The target was TnpV from Bacillaceae.

Target sequence: MKNTLTYFKNKKGQLIPEIQTSNDPKYARPLGKWGKMALKYLQETNPIRFMELQMNGTLQEKMHKINDQAADKFLLIFDQLVEKDPAPITEDVLVKTRHLNHLKLQAEEFVRNEIYESLASQIPNDPY

Starting minibinder sequence: MSAEELRELLLLLMYEARQREKRARREGGGPPGPSAARAAREAAIVEKLFLAFDNGEITAEELEEVLEMAIEYLRSQ

In silico complex, binder last:
């Protein structure tokens, strides 16, 4: 079956394929939520850096790496938070779920801030 | 089920699988035995499913299909 392409509408209402060919087929997959967050932040706060990465063909690779690292970091932080503040011992699923959602939001905040700080401090590309 | 309710269910399943893994390791005392290995496999599967759904790699409908297939398999046992 052919891949489902993602599209966005331009100002004329035409559907334009969103997917850019990357140099590595491994990065042709859709960007996850952490990578999309990083991409948006980079575009808004450092458009020159965004254009550099786009022009040299490494933008998707870097955003996918950030996405995957953030997802793994989320799991790590969530587990650490659970260890510090375990879910209540109860048969009430709603009580347990509310607690776990609270910890999930904390882990997400931590990971989001790490992404923003990493992008604000500049992607390491200063070998000169 | 809504995407948010599915995410909450996966979060709970991931937590429970992780706790079972931690308990199995502690009670084994030495190298992981078959019970600890199974618990680790189950936790890894749920973690990958959570990340895939939370990352948007699978849809809520696809997730529900996977969960329904698992439930039907267990009922058939």
């Amino acid at each position: 079956m052919k891949n489902t392409l993602t599209y966005f509408k331009n100002k004329k209402g035409q559907l334009i394929p969103e997917i850019q060919t990357s140099n590595d087929p491994k990065y042709a997959r859709p960007l996850g939520k952490w990578g999309k967050m990083a991409l948006k932040y980079l575009q808004e706060t450092n458009p020159i850096r965004f254009m550099e990465l786009q022009m040299n063909g490494t933008l998707q690779e870097k955003m996918h790496k950030i996405n995957d690292q953030a997802a793994d970091k989320f799991l790590l932080i969530f587990d650490q938070l659970v260890e510090k503040d375990p879910a209540p011992i109860t048969e009430d699923v709603l009580v347990k779920t509310r607690h776990l959602n609270h910890l999930k939001l904390q882990a997400e905040e931590f990971v989001r801030n790490e992404i923003y700080e990493s992008l604000a401090s500049q992607i390491p590309n200063d070998p000169y | 089920m809504s995407a948010e309710e599915l995410r909450e269910l996966l979060l709970l399943l991931m937590y429970e699988a992780r706790q079972r893994e931690k308990r199995a390791r502690r009670e084994g005392g030495g190298p992981p035995g078959p019970s600890a290995a199974r618990a680790a496999r189950e936790a890894a599967i749920v973690e990958k499913l959570f990340l895939a759904f939370d990352n948007g790699e699978i849809t809520a409908e696809e997730l529900e299909e996977v969960l329904e297939m698992a439930i039907e398999y267990l009922r058939s046992q």

All structures and binding outcomes described here were computational predictions, and none was measured.

The first candidate carried L51F in the binder's second helix, where Leu51 had rested against target Ala71 and Leu75. The variant was predicted to bind far less tightly than the starting design, which remained the incumbent. Phe51 could not be placed reliably. A larger ring may have fitted this helical surface poorly in the starting sequence, but no contacts were available to confirm it.

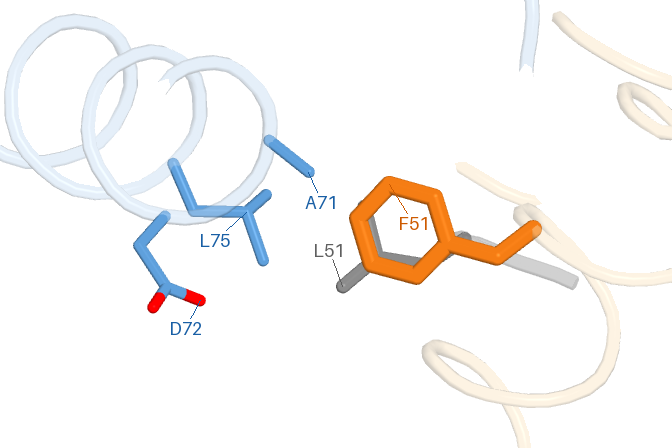
L51F is shown with the old side chain in gray, the new one in orange, and target Ala71, Asp72 and Leu75 in blue. Only one of the repeated predictions is pictured each time, with dashes for its possible hydrogen bonds; the text goes by what most predictions agree on, which may be fewer bonds.

The next candidate combined R7A, E16H and F50L. Binder Arg7 had lain against target Lys104, Glu16 had formed a salt bridge with target Lys96, and Phe50 had contacted target Phe74 and Lys104. The prediction was a large impairment, with no dependable binding geometry. Loss of the charge pair and of aromatic packing could both have contributed.

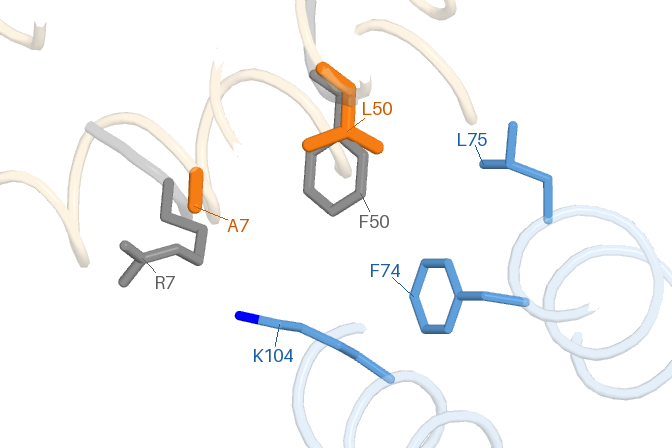
F50L and R7A are shown with target Phe74, Leu75 and Lys104.

E8S, M14I and Y15I altered the binder's first helix. Glu8 had touched target Thr97 and hydrogen-bonded to Asn101, Met14 had met target Leu75 and Phe78, and Tyr15 had covered target Val82, Ala87 and Leu100. Binding was expected to decrease sharply relative to the incumbent. No credible complex emerged, possibly because serine and the branched isoleucines lacked the reach of the original side chains.

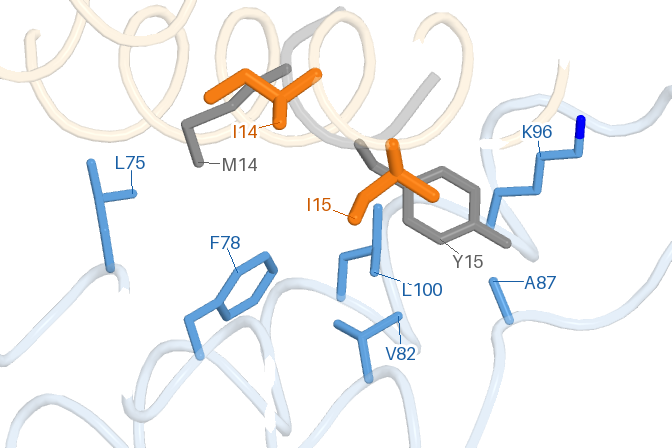
Y15I and M14I are shown with target Leu75, Phe78, Val82, Ala87 and Leu100.

A variant with L12Y, E16Y and F50S was built from the incumbent. Binder Leu12 and Glu16 had both engaged target Lys96, while Phe50 had met target Phe74 and Lys104. It was modelled as much the weaker binder, and its placement was uncertain. Tyrosine could not replace the charge of Glu16, and serine probably offered too little surface to target Phe74.

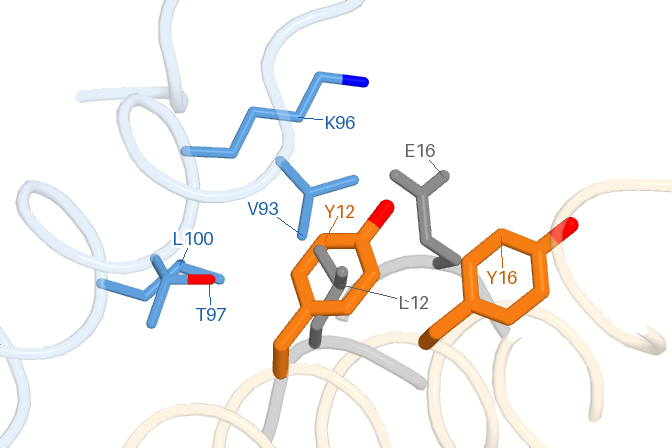
L12Y and E16Y are shown with target Val93, Lys96, Thr97 and Leu100.

F50Y alone added a hydroxyl to the binder ring that had contacted target Phe74 and Lys104. The complex was predicted to be about as tight as that of the incumbent, which was retained. Tyr50 still lay against target Phe74 but no longer against Lys104, suggesting that the aromatic pairing was the more useful interaction.

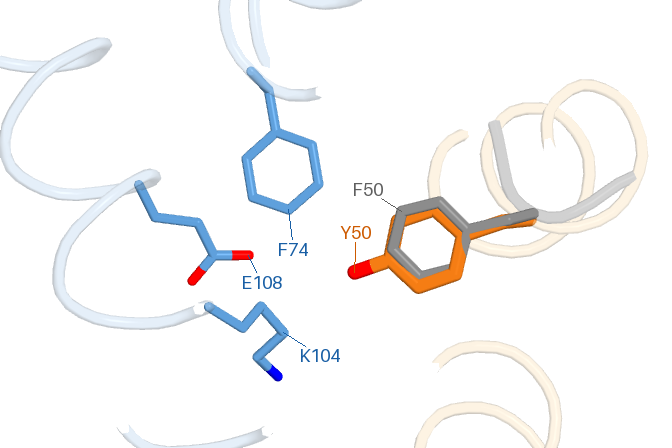
F50Y is shown with target Phe74, Lys104 and Glu108.

F50Y was then combined with Y15H and E57F. Binder Phe50 had adjoined target Phe74 and Lys104, Tyr15 had covered target Val82, Ala87 and Leu100, and the loop residue Glu57 had only grazed target Arg29. The computed result was a probable improvement, and all three mutations entered the incumbent.

Phe57 now lay across the target loop at Pro30, Leu31 and Gly32, and binder Asn55 gained a hydrogen bond to the backbone of target Lys33. His15 kept target Val82 and Leu100, and Tyr50 kept target Phe74. Covering the nonpolar loop with a ring was a plausible source of the gain, although E57F was not tested alone.

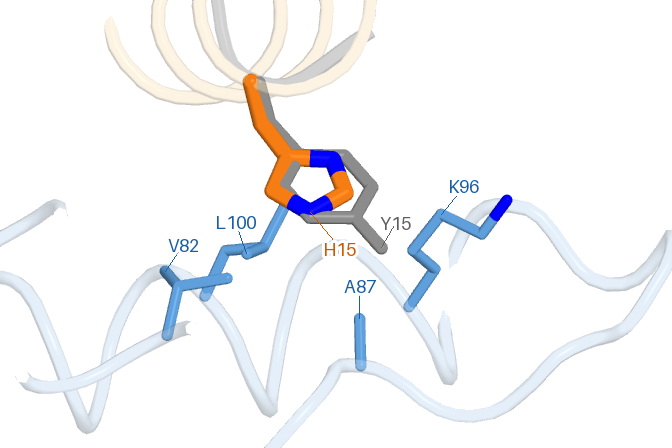
Y15H is shown with target Val82, Ala87, Lys96 and Leu100.

L11F, E16Q and D54H followed. Binder Leu11 had sat among target Phe78, Leu100 and Lys104, and Glu16 had paired with target Lys96. Binder Asp54 had formed a salt bridge with target Lys33, close to the like charge of Glu108. Binding was expected to fall far below that of the incumbent, and no reliable arrangement was found. The removal of acidic partners for the lysines, or crowding by Phe11, may have been responsible.

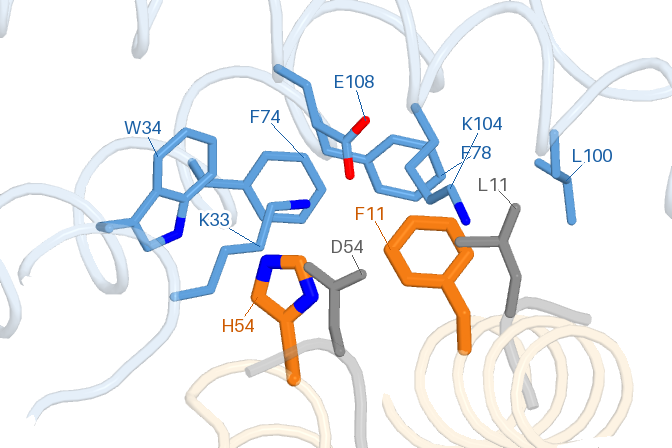
L11F and D54H are shown with target Lys33, Phe78, Leu100, Lys104 and Glu108.

Another candidate carried L11G, L51F and N55Q. Binder Leu11 had contacted target Phe78, Leu100 and Lys104, Leu51 had met target Ala71 and Leu75, and Asn55 had engaged target Gly32 and the Lys33 backbone. It was predicted to be a far weaker binder, with no well-defined interface. Glycine would have removed hydrophobic packing and might have loosened the helix, though its effect was not isolated.

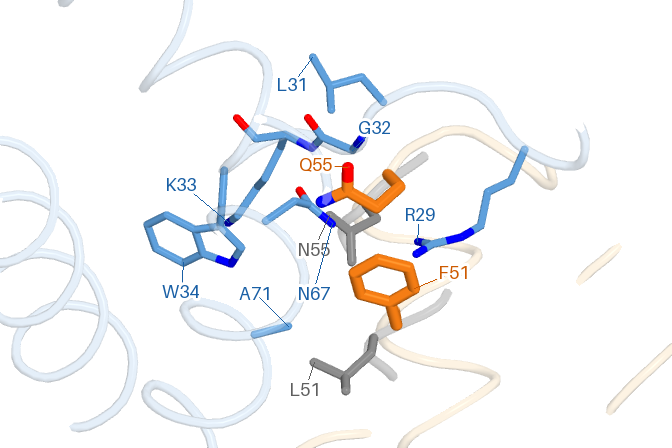
N55Q and L51F are overlaid on the earlier design's pose, with target Gly32, Lys33, Asn67 and Ala71.

L12S and R18K were next paired with L51F. Binder Leu12 had leaned on target Lys96, Arg18 had packed against and formed a salt bridge with target Asp79, and Leu51 had touched target Ala71 and Leu75. The modelled complex was far less tight than the incumbent's, and its contacts were unresolved. Lysine preserved the charge at position 18, but its shorter reach, lost packing at position 12 or the ring at 51 could each have mattered.

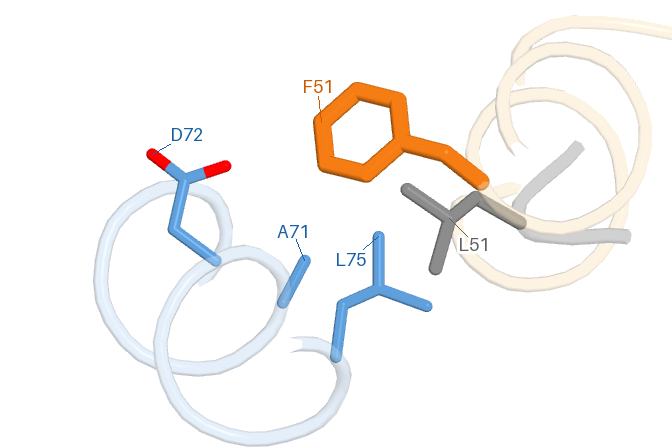
L51F is shown with target Ala71, Asp72 and Leu75.

L12P replaced the first-helix leucine that had rested on target Lys96. The predicted effect was a severe impairment, and the binder found no convincing position. Proline lacks the amide hydrogen needed for helical hydrogen bonding, so it probably distorted a helix that carried much of the interface.

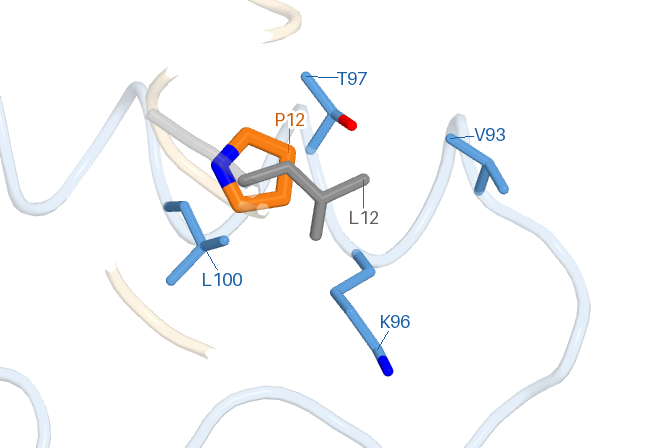
L12P is overlaid on the earlier design's pose, with target Val93, Lys96, Thr97 and Leu100.

Q19Y, Y50Q and D54M were introduced together. Binder Gln19 had only brushed target Val82, whereas Tyr50 had packed against target Phe74 and Asp54 had paired with target Lys33. Binding was expected to decrease greatly. No trustworthy structure was obtained, but the combined loss of an aromatic contact and a salt bridge offered a reasonable explanation.

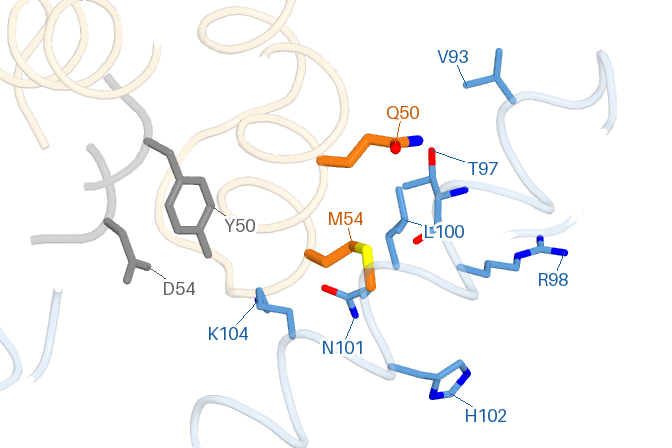
D54M and Y50Q are overlaid on the earlier design's pose, with target residues including Thr97, Leu100, Asn101 and Lys104.

The K22P variant changed a first-helix lysine that had formed salt bridges with target Asp79 and Glu83. It was computed to be much weaker than the incumbent and could not be positioned with confidence. Proline removed the positive charge facing this acidic patch and may also have bent the helix; these effects could not be distinguished.

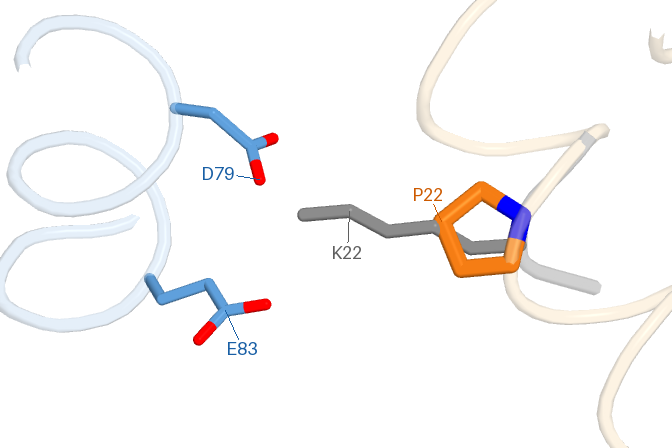
K22P is overlaid on the earlier design's pose, with target Asp79 and Glu83.

L11F, E47P and N55F involved both binder helices. Leu11 had nestled against target Phe78, Leu100 and Lys104, Glu47 had touched target Leu75, and Asn55 had met target Gly32 and the Lys33 backbone. The variant was predicted to bind far less tightly, without a dependable pose. Proline may have disturbed the second helix, while the phenylalanines added bulk and removed the polar side chain at position 55.

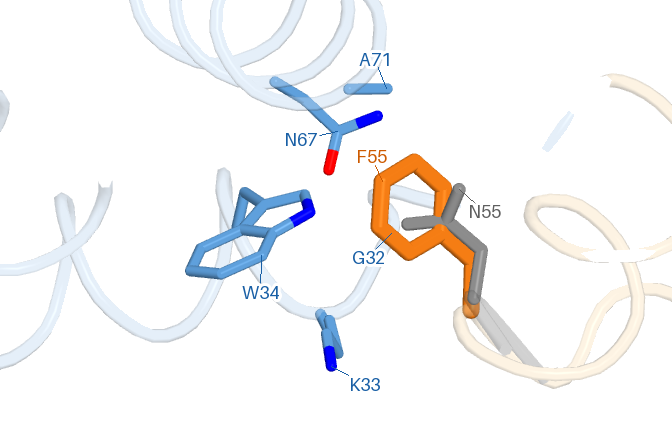
N55F is overlaid on the earlier design's pose, with target Gly32, Lys33, Trp34, Asn67 and Ala71.

N55S shortened the binder residue that had contacted target Gly32 and hydrogen-bonded to the Lys33 backbone. The calculation indicated a probable improvement, and this candidate became the incumbent. Ser55 retained both interactions, so these contacts did not explain the gain. A smaller polar side chain may have fitted more easily against the target backbone.

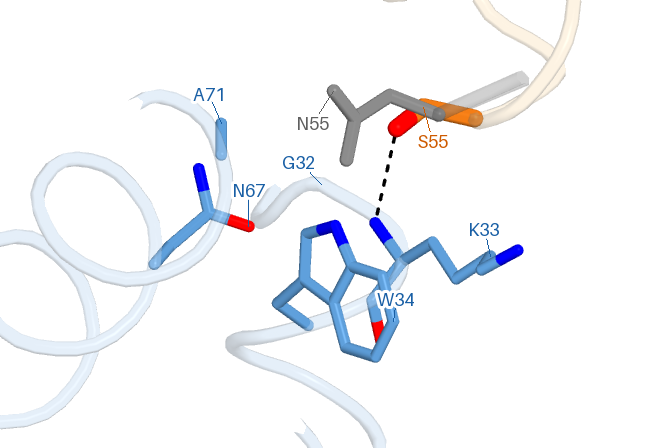
N55S is shown with target Gly32, Lys33, Trp34, Asn67 and Ala71.

L12F, D54P and F57W came next. Binder Leu12 had contacted target Lys96, Asp54 had paired with target Lys33, and Phe57 had covered target Pro30, Leu31 and Gly32. Binding was expected to drop steeply relative to the incumbent. The binder shifted, and although Phe12 reached target Val93 as well as Lys96, Pro54 made no persistent contact and Trp57 kept only target Pro30. Binder Ser55 also lost its hold on target Gly32 and Lys33. Disruption around this loop probably outweighed any added packing by the first helix.

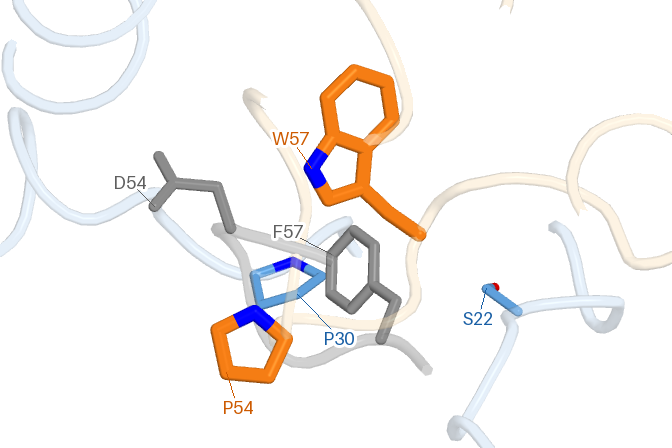
F57W and D54P are shown with target Ser22 and Pro30, the old binder being overlaid on the new pose.

A variant with E8R, E47D and L51F was built from the same incumbent. Binder Glu8 had touched target Thr97 and hydrogen-bonded to Asn101, Glu47 had met target Leu75, and Leu51 had met target Ala71 and Leu75. It was predicted to be neither appreciably stronger nor weaker and was not kept. Arg8 lay against target Asn101, Asp47 retained target Leu75, and Phe51 contacted target Ala71, Phe74 and Leu75. Binder Leu12 also reached target Thr97. A ring at position 51 could therefore be accommodated, perhaps because the shorter Asp47 or Ser55 left room that earlier candidates had lacked.

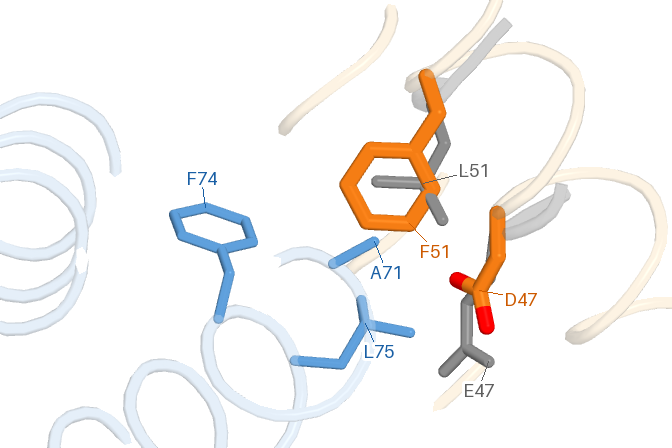
L51F and E47D are shown with target Ala71, Phe74 and Leu75.

D54N neutralized the binder aspartate that had formed a salt bridge with target Lys33 while lying near Glu108. The complex was predicted to be far less tight than the incumbent's. Asn54 made only marginal contact with either target residue. Because the side chain hardly changed in size, the result suggested that attraction to the lysine mattered much more than any repulsion from the glutamate.

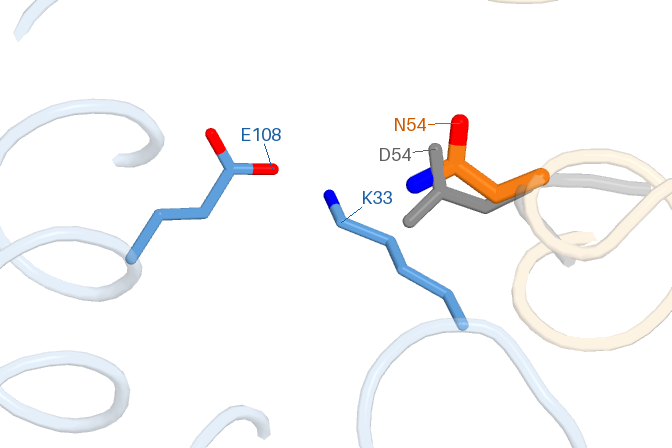
D54N is shown with target Lys33 and Glu108.

R7L, I45A and L51Y were tested together. Binder Arg7 had by then only skimmed target Lys104, Ile45 had made no consistent target contact, and Leu51 had rested on target Ala71 and Leu75. The predicted outcome was an improvement, and all three mutations were kept. Leu7 remained peripheral and Ala45 gained no contact, while Tyr51 kept target Ala71, gave up Leu75 and formed a hydrogen bond with Asn67. That bond was a plausible benefit of the hydroxyl, although contributions from the other mutations could not be excluded.

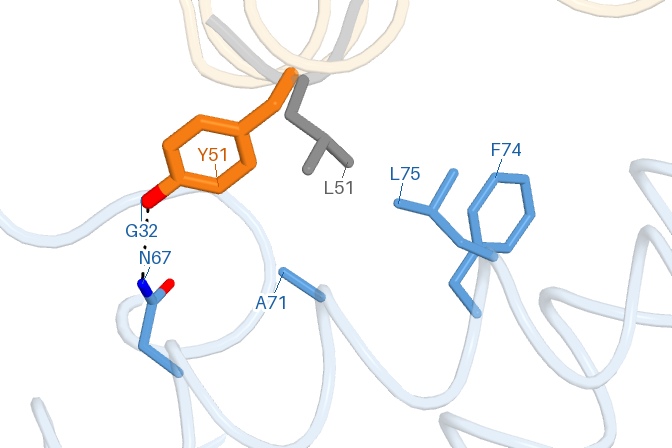
L51Y is shown with target Gly32, Asn67, Ala71, Phe74 and Leu75.

This candidate was the best overall, carrying R7L, Y15H, I45A, F50Y, L51Y, N55S and E57F. It was predicted to bind far better than the starting design, and its interface was modelled with confidence.

Final minibinder sequence: MSAEELLELLLLLMHEARQREKRARREGGGPPGPSAARAAREAAAVEKLYYAFDSGFITAEELEEVLEMAIEYLRSQ

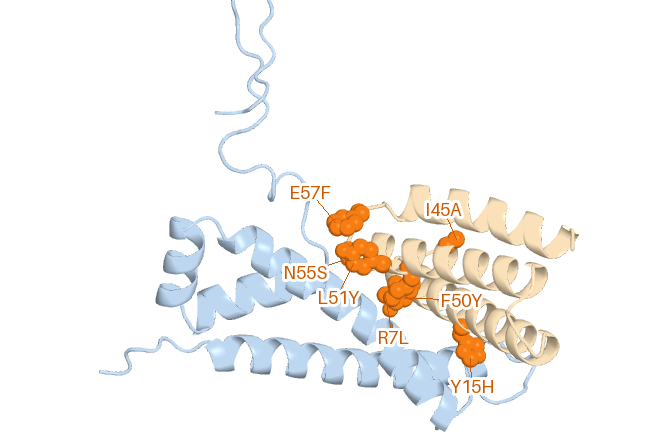
The whole final complex is shown with the target in pale blue, the binder in pale orange, and side chains that differ from the start as orange spheres.

Taken together, the predictions favored a first helix with a nonpolar center and complementary charges around it. Binder Leu11, Met14 and His15 covered the target surface formed by Leu75, Phe78 and Leu100, with Glu8 and Leu12 against target Thr97 and Lys96. Acidic Glu16 faced target Lys96, while basic Arg18 and Lys22 faced the target's Asp79 and Glu83 patch. Most of these positions were changed only in combinations, so their individual requirements remained uncertain.

Along the second helix and the following loop, the predictions favored an aromatic residue at binder position 50 against target Phe74, and tyrosine at 51 within reach of target Asn67. They also favored phenylalanine at 57 over target Pro30 to Gly32. The preferences most clearly isolated were a negative charge at 54 for target Lys33 and a small polar serine at 55, which in the final model hydrogen-bonded to the target Lys33 backbone and, through its own backbone, to target Lys36. The changes to avoid were proline in the contacting helices, neutralization of Asp54, combinations that stripped nonpolar packing or salt bridges, and phenylalanine at 51 while the binder still carried Glu47 and Asn55.